# Substitutions at the interface of a nanobody with a DUF503 domain-containing protein

The starting design was a 117-residue nanobody modelled against the β-strands of a DUF503 domain-containing protein from an Acidimicrobiia bacterium. All structures and binding effects described here were computed, not measured.

Target sequence: MDARALEVGLRLSNVHSLKAKRSVVRHVITDLHKAFPHIGIAEVDHQDQWQRATLGLALVAQRPGMLDRVTQEITRFLDRRPDVELLSIAAAYLDPEA

Starting nanobody: QVQLQESGGGLVQAGGSLRLSCAASGSGFSRLIMGWYRQAPGKQRELVAVIFKEATNYADSVKGRFTISRDNAKNTVYLQMDSLRPEDTAVYYCNAADLGSNGEQYWGQGTQVTVSS

A model of the two together, with the target as the first chain:
Amino acid sequence: MDARALEVGLRLSNVHSLKAKRSVVRHVITDLHKAFPHIGIAEVDHQDQWQRATLGLALVAQRPGMLDRVTQEITRFLDRRPDVELLSIAAAYLDPEA
Amino acid sequence: QVQLQESGGGLVQAGGSLRLSCAASGSGFSRLIMGWYRQAPGKQRELVAVIFKEATNYADSVKGRFTISRDNAKNTVYLQMDSLRPEDTAVYYCNAADLGSNGEQYWGQGTQVTVSS
């Protein structure tokens, strides 16, 4: 079983307060959990900025190809949303054979 | 470059608890994905838990029994192991990778956990 971290940068252009930002981010995280029930998710940076959010994701899979598929599906899921813009995604990997 | 040092292993009866520690030295602790793997004799290494900042995940076999956490002030990751079973007996390894690295990983030396019935 392998693991992957994703660091995902988001912009929230229609947000006018920290309260509104926190609501949008909470909905994004909730929707990610519903679509990908086996991932760990947290907001990890930019908590005090209303037009930015950074999510940290912790993925695990039995097979390496599954991590690539889940990563691509998460990317599409975020790209399809009208409430956020995907700015960046960076990855780090843990592999027992390395 | 990161160096990892595990501690906290030992012998415990089934149903008991242990806490493993993995102290990281070097730069870049905040950008690390860190995890615990374990290896029983004659078996392959298997993932136990992973942490990246506040995000965590677990192998199904330990979910609900083990908790991974971190202390940024001490550059240390912990594995709290509760409700231990004999099948949890293994050498536990801490490992890490930097975000944006080209697959380079760092490993600790391992710490033995033995769960007796």

Residues are numbered sequentially along each chain, without an antibody numbering scheme.

Binder Ile33 in CDR1 rested on target Arg4, Ala5, Ala92 and Leu94. In CDR2, Phe52 covered target Ala5, Glu7 and Gly56, Lys53 formed a salt bridge with target Glu7, and Asn57 hydrogen-bonded to the target backbone. CDR3 followed the target strand beginning at Ala90, while framework residues met both ends of the target chain.

Each trial modified the best design so far, called the reference.

## 1. Arg31→Asn

With Arg31→Asn, binding was expected to stay about level with the reference. Neither side chain at this CDR1 position held a steady contact with the target, which probably explains why the charge was dispensable. The substitution was not kept.

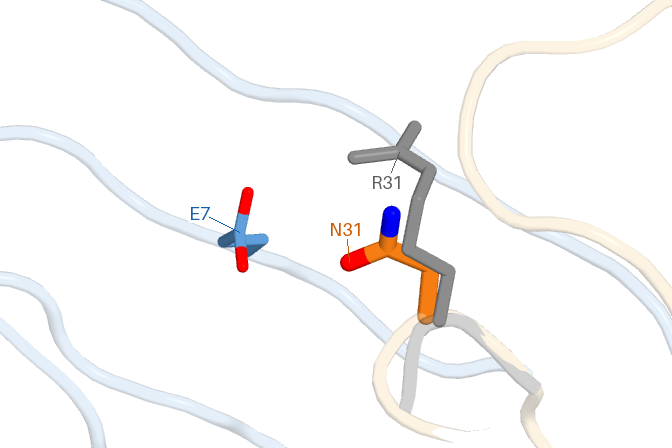
Arg31→Asn near target Glu7, with the old side chain in gray, the new one in orange and the target in blue. Throughout, dashed lines are the polar contacts of just the one model drawn; some don't hold up in repeat predictions, and the text doesn't count them.

## 2. Phe52→Trp

The Phe52→Trp variant had lower predicted affinity than the reference. Tryptophan still covered target Ala5, Glu7 and Gly56 and added a hydrogen bond to the backbone of target Leu6, but binder Asn95 lost contact with target Leu94. The larger ring may have disturbed the fit elsewhere, and phenylalanine was retained.

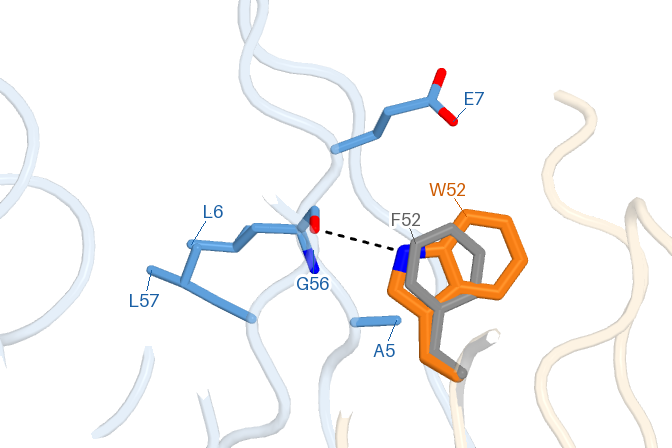
Phe52→Trp with target Ala5, Leu6, Glu7 and Gly56.

## 3. Ala55→Leu and Leu99→Ile

As a result of Ala55→Leu and Leu99→Ile, much predicted affinity was lost. In CDR2, Leu55 reached beyond target Ile41 and Leu57 to Gly40, Ala42 and Gly56. In CDR3, Ile99 kept target Glu7, Ala90 and Ala91 and added Ala5, Leu6 and Ala92. However, binder Phe52 lost target Gly56, and binder Asn57 no longer lay against target Ala58. The new contacts may have displaced useful ones, though neither substitution was tested alone. Both were discarded.

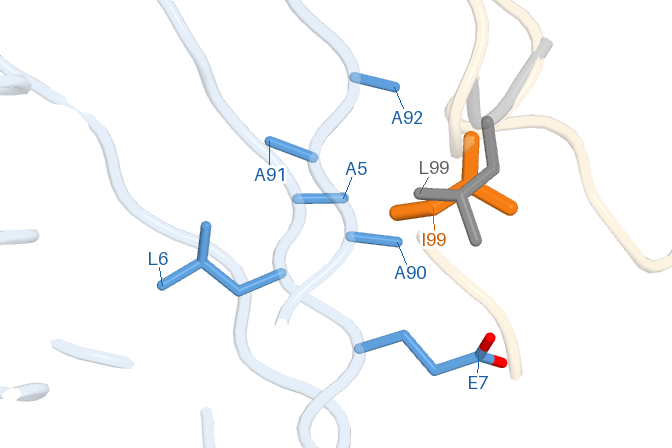
Leu99→Ile between target Ala5 to Glu7 and Ala90 to Ala92.

## 4. Ile33→Arg

Ile33→Arg rendered the nanobody a far weaker predicted binder and was dropped. Isoleucine had spanned two target strands, touching Arg4, Ala5, Ala92 and Leu94. The variant could not be placed reliably, so its contacts are unknown. A long, positive side chain plausibly suited neither this mostly nonpolar patch nor the neighbouring target Arg4.

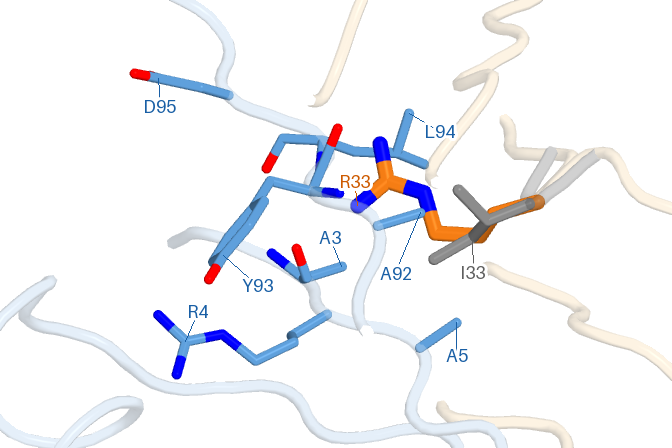
Ile33→Arg laid onto the earlier pose, with target Arg4, Ala5, Ala92 and Leu94.

## 5. Phe52→Thr and Ala59→Lys

The variant carrying Phe52→Thr and Ala59→Lys, modelled with the target, was seemingly a much weaker binder. Thr52 kept target Ala5 and reached Ala58 but gave up Glu7 and Gly56. Binder Lys59 leaned on target Met1, which alanine had only grazed. Loss of the broad aromatic ring is a likely cause, although the lysine may have contributed. Neither was kept.

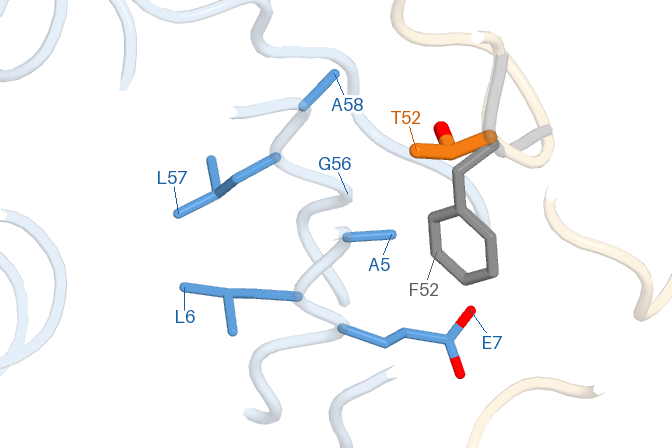
Phe52→Thr with target Ala5, Glu7, Gly56 and Ala58.

## 6. Lys53→Pro and Asn95→Phe

Lys53→Pro with Asn95→Phe appeared to impair modelled binding severely. Lys53 had paired with target Glu7 and touched Val44, while Asn95 had rested on target Leu94. Neither replacement held a steady contact, and the pose shifted, with binder Ile33 leaving target Arg4, Ala5 and Ala92. The lost charge, proline's backbone constraint or phenylalanine's bulk could each have been responsible. The reference was unchanged.

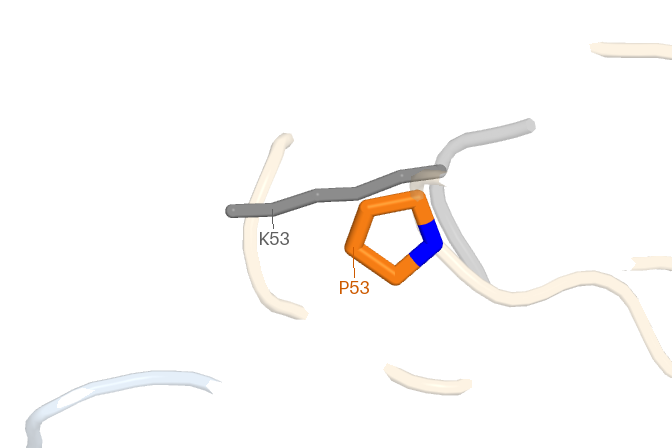
Lys53→Pro with the old binder laid onto the new pose and no target residue near enough to draw.

## 7. Ala97→Ser

Once Ala97→Ser was introduced, binding was expected to increase, and the variant became the reference. Like alanine, this CDR3 serine only brushed target Tyr93 and Leu94. In the framework, Tyr37 exchanged its hydrogen bond to the target Leu94 backbone for one to Asp2, and Leu47 moved from target Met1 and Ala3 to Asp2. Serine added a hydroxyl with little bulk, but its own contacts did not explain the gain.

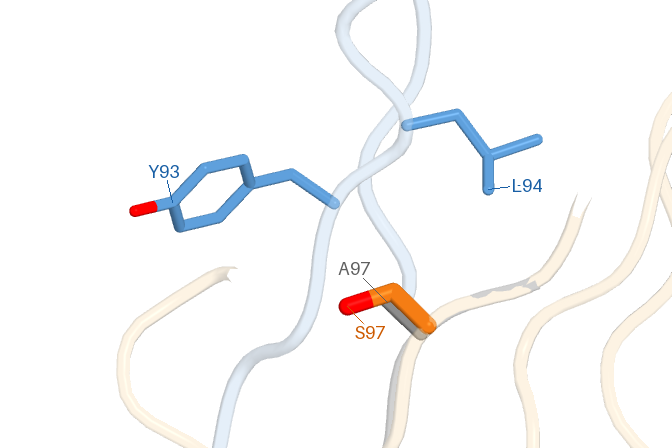
Ala97→Ser beside target Tyr93 and Leu94.

## 8. Ala55→Asn and Thr56→Ile

For Ala55→Asn with Thr56→Ile, predicted affinity fell far below the reference. Ala55 had sat against target Gly56 and Leu57, while binder Thr56 had scarcely reached target Gly40 and Ala58. No dependable pose emerged for the variant. As in trial 3, a larger residue at position 55 may have crowded the target strand, but a second substitution again obscured the cause. Both were dropped.

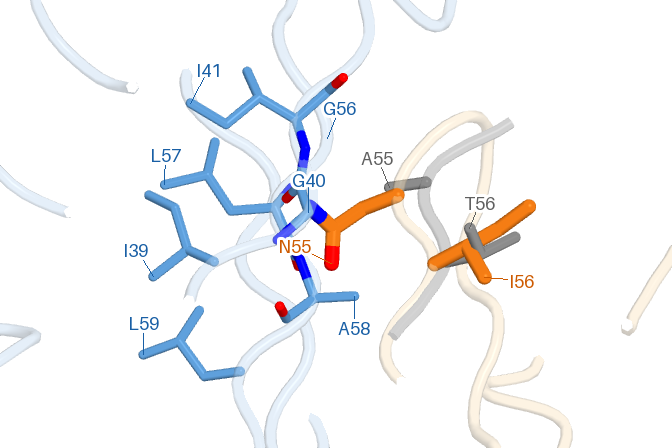
Ala55→Asn and Thr56→Ile laid onto the earlier pose, with target Gly40, Gly56, Leu57 and Ala58.

## 9. Asn57→Val

Asn57→Val resulted in a loss of predicted affinity. Valine preserved the packing against target Ala58 and Val60, but its side chain could not replace the hydrogen bonds to the backbone of target His38 and Ala58. These backbone groups apparently favored a polar partner, and asparagine stayed.

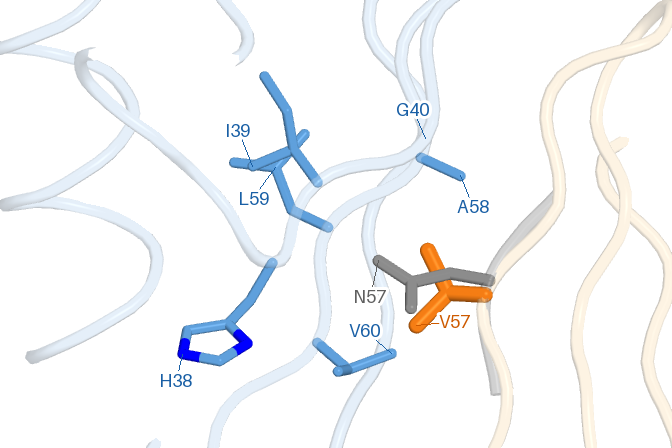
Asn57→Val with target His38, Ala58 and Val60.

## 10. Ile33→Leu and Asp98→Pro

Ile33→Leu and Asp98→Pro made the nanobody a stronger predicted binder, and both joined Ser97 in the reference. Leu33 touched the same target residues as isoleucine had: Arg4, Ala5, Ala92, Tyr93 and Leu94. Pro98 grazed target Ala91 and Ala92, where aspartate had grazed only the latter. Binder Asn95 gained contact with target Leu94, and binder Tyr37 moved its hydrogen bond from target Asp2 to the Met1 backbone. Leucine may have fitted better, or proline may have stiffened CDR3; their effects were not separated.

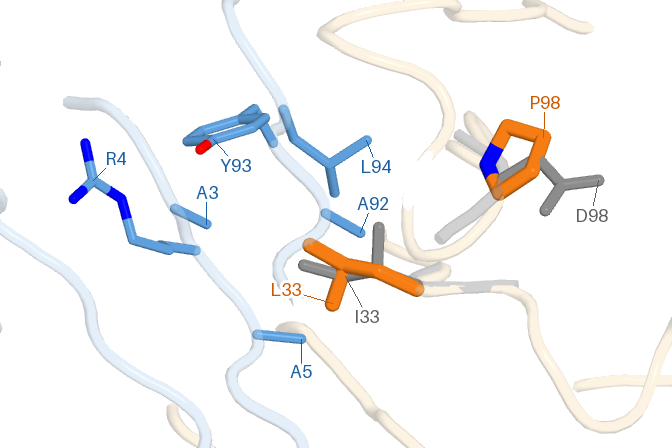
Ile33→Leu and Asp98→Pro with target Arg4, Ala5 and Ala92 to Leu94.

## 11. Ser97→Val and Leu99→Val

Modelled in the complex, the variant with Ser97→Val and Leu99→Val seemed a weaker binder. In the new reference, Ser97 hydrogen-bonded to the backbone of target Tyr93. Val97 replaced that bond with packing against target Ala92 to Leu94, while the shorter Val99 lost target Glu7 and gained Ala92. Either the missing hydroxyl or the reduced reach could have mattered, and neither substitution was kept.

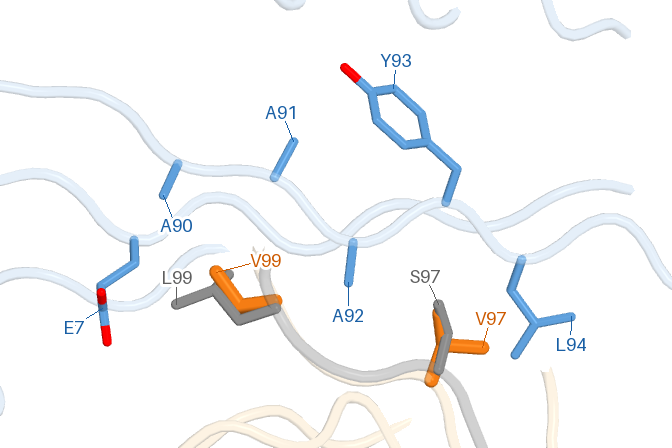
Ser97→Val and Leu99→Val with target Glu7 and Ala90 to Leu94.

## 12. Phe52→Trp and Asn57→Tyr

Phe52→Trp with Asn57→Tyr appeared to weaken computed binding greatly. Trp52 retained the phenylalanine's contacts, but Tyr57 touched only target Val60, without the asparagine's hydrogen bonds. Binder Lys53 also lost a salt bridge that it made to target Asp45 in the reference. Consistent with trials 2 and 9, both substitutions may have contributed, and both were discarded.

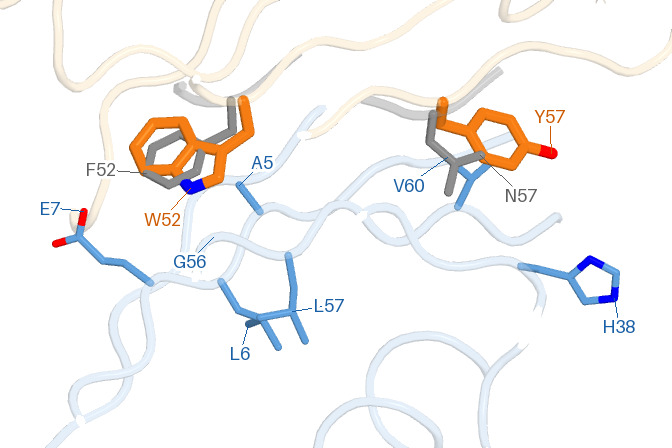
Phe52→Trp and Asn57→Tyr with target Ala5, Glu7, His38, Gly56 and Val60.

## 13. Glu54→Arg

With Glu54→Arg, binding was expected to decrease. Glutamate had only skimmed target Ala42, Glu43 and Val44, whereas arginine hydrogen-bonded to the Glu43 backbone. However, binder Lys53 lost its salt bridge to target Asp45, and binder Trp107 lost its bond to the target Ala98 backbone. These losses may have outweighed any benefit of positive charge near acidic residues. Glutamate was retained.

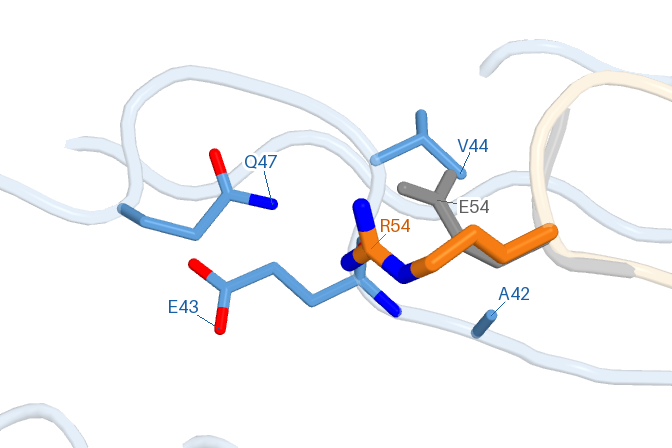
Glu54→Arg with target Ala42, Glu43, Val44 and Gln47.

## 14. Gly103→Leu

The Gly103→Leu variant roughly matched the reference in predicted affinity and was not adopted. Glycine had lightly touched target Tyr93, and leucine found no steady partner, suggesting that this CDR3 side chain lay outside the interface. Binder Tyr37 switched from target Met1 back to Asp2 with no evident net benefit.

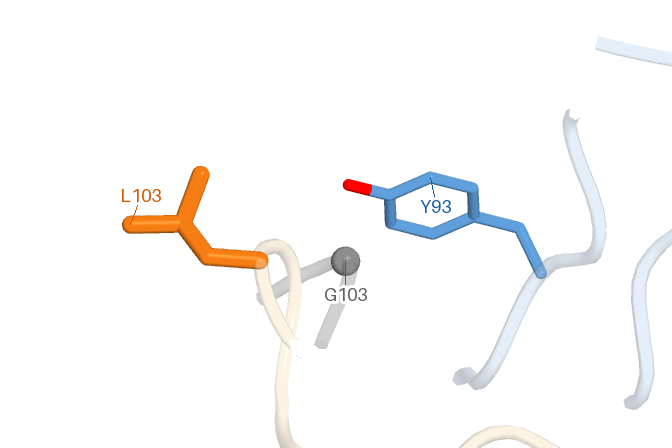
Gly103→Leu near target Tyr93.

## 15. Leu99→Glu

As a result of Leu99→Glu, predicted affinity was lost. Leucine had lain across target Glu7, Ala90 and Ala91. Glutamate gave up the Ala91 contact and brought its negative charge close to target Glu7, so repulsion probably compounded poorer packing. Leucine stayed.

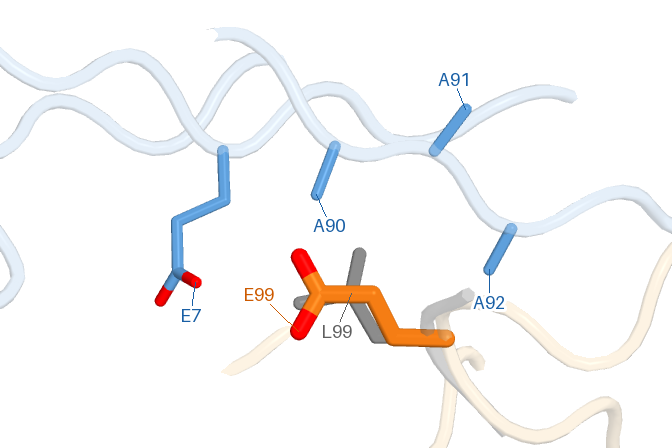
Leu99→Glu with target Glu7 and Ala90 to Ala92.

## 16. Ser97→Ile

Ser97→Ile left the nanobody a weaker predicted binder and was not kept. Isoleucine pressed against target Ala92 and Tyr93 but lacked serine's hydrogen bond, and binder Leu33 lost target Tyr93 and Leu94. Together with trials 7 and 11, this suggested that a small polar residue suited the position better than a nonpolar one.

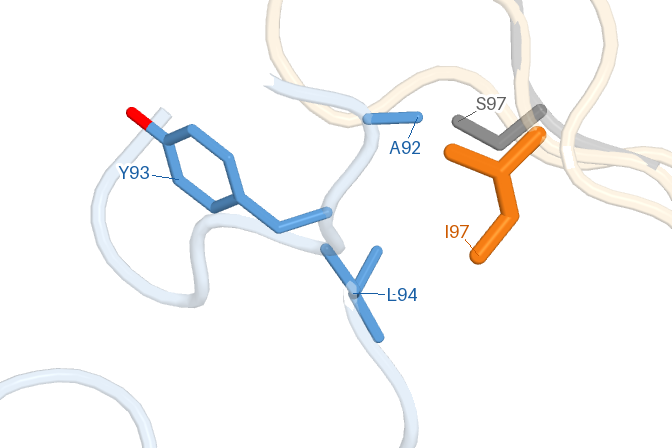
Ser97→Ile with target Ala92, Tyr93 and Leu94.

## 17. Arg31→Lys

The modelled Arg31→Lys variant seemed about as good a binder as the reference. Unlike in the starting design, Arg31 now formed a salt bridge with target Glu7. Lysine preserved both the charge and the bridge, which probably explains the similar result. Arginine was retained.

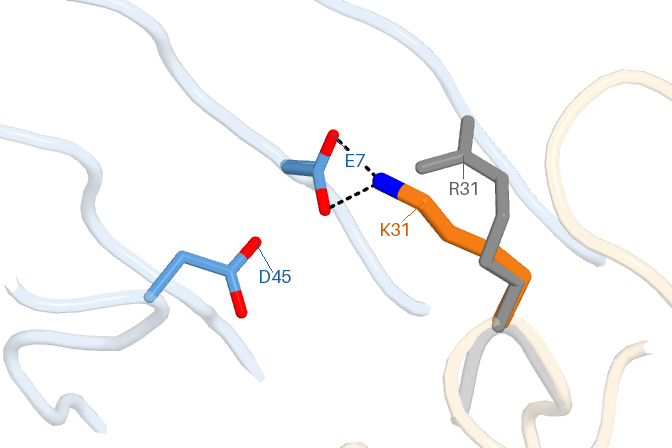
Arg31→Lys with target Glu7 and Asp45.

## The resulting design and the target's preferences

The best design carried Ile33→Leu, Ala97→Ser and Asp98→Pro. Its interface was modelled with confidence, and it was predicted to bind far better than the starting nanobody.

Final nanobody: QVQLQESGGGLVQAGGSLRLSCAASGSGFSRLLMGWYRQAPGKQRELVAVIFKEATNYADSVKGRFTISRDNAKNTVYLQMDSLRPEDTAVYYCNASPLGSNGEQYWGQGTQVTVSS

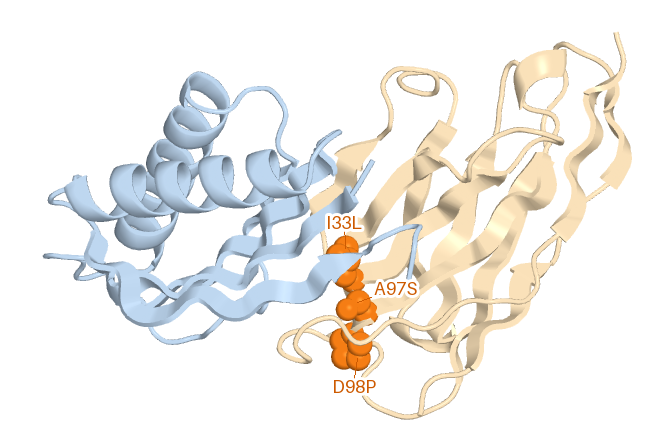
The whole final complex, with the target in pale blue, the binder in pale orange and side chains differing from the start as orange spheres.

The predictions favored moderately sized hydrophobic side chains over the target's alanine-rich strands: binder Leu33, Phe52 and Leu99, probably with a small residue at position 55. Leu33 was favored together with Pro98, so the credit cannot be divided. Where the target offered backbone groups, the predictions favored compact polar partners, binder Asn57 and Ser97. Binder Lys53 and Arg31 supplied positive charge near target Glu7, with Lys53 also reaching target Asp45 and lysine serving about equally well at position 31. Binder Tyr37, Gly100, Gln105 and Trp107 also bonded to the target backbone but were never varied.

The predictions disfavored arginine at binder positions 33 and 54, tryptophan at 52, a negative charge at 99, and hydrophobic replacements at 57 and 97. Larger side chains often added contacts while disturbing existing ones, and preserving the close fit and backbone hydrogen bonds generally fared better.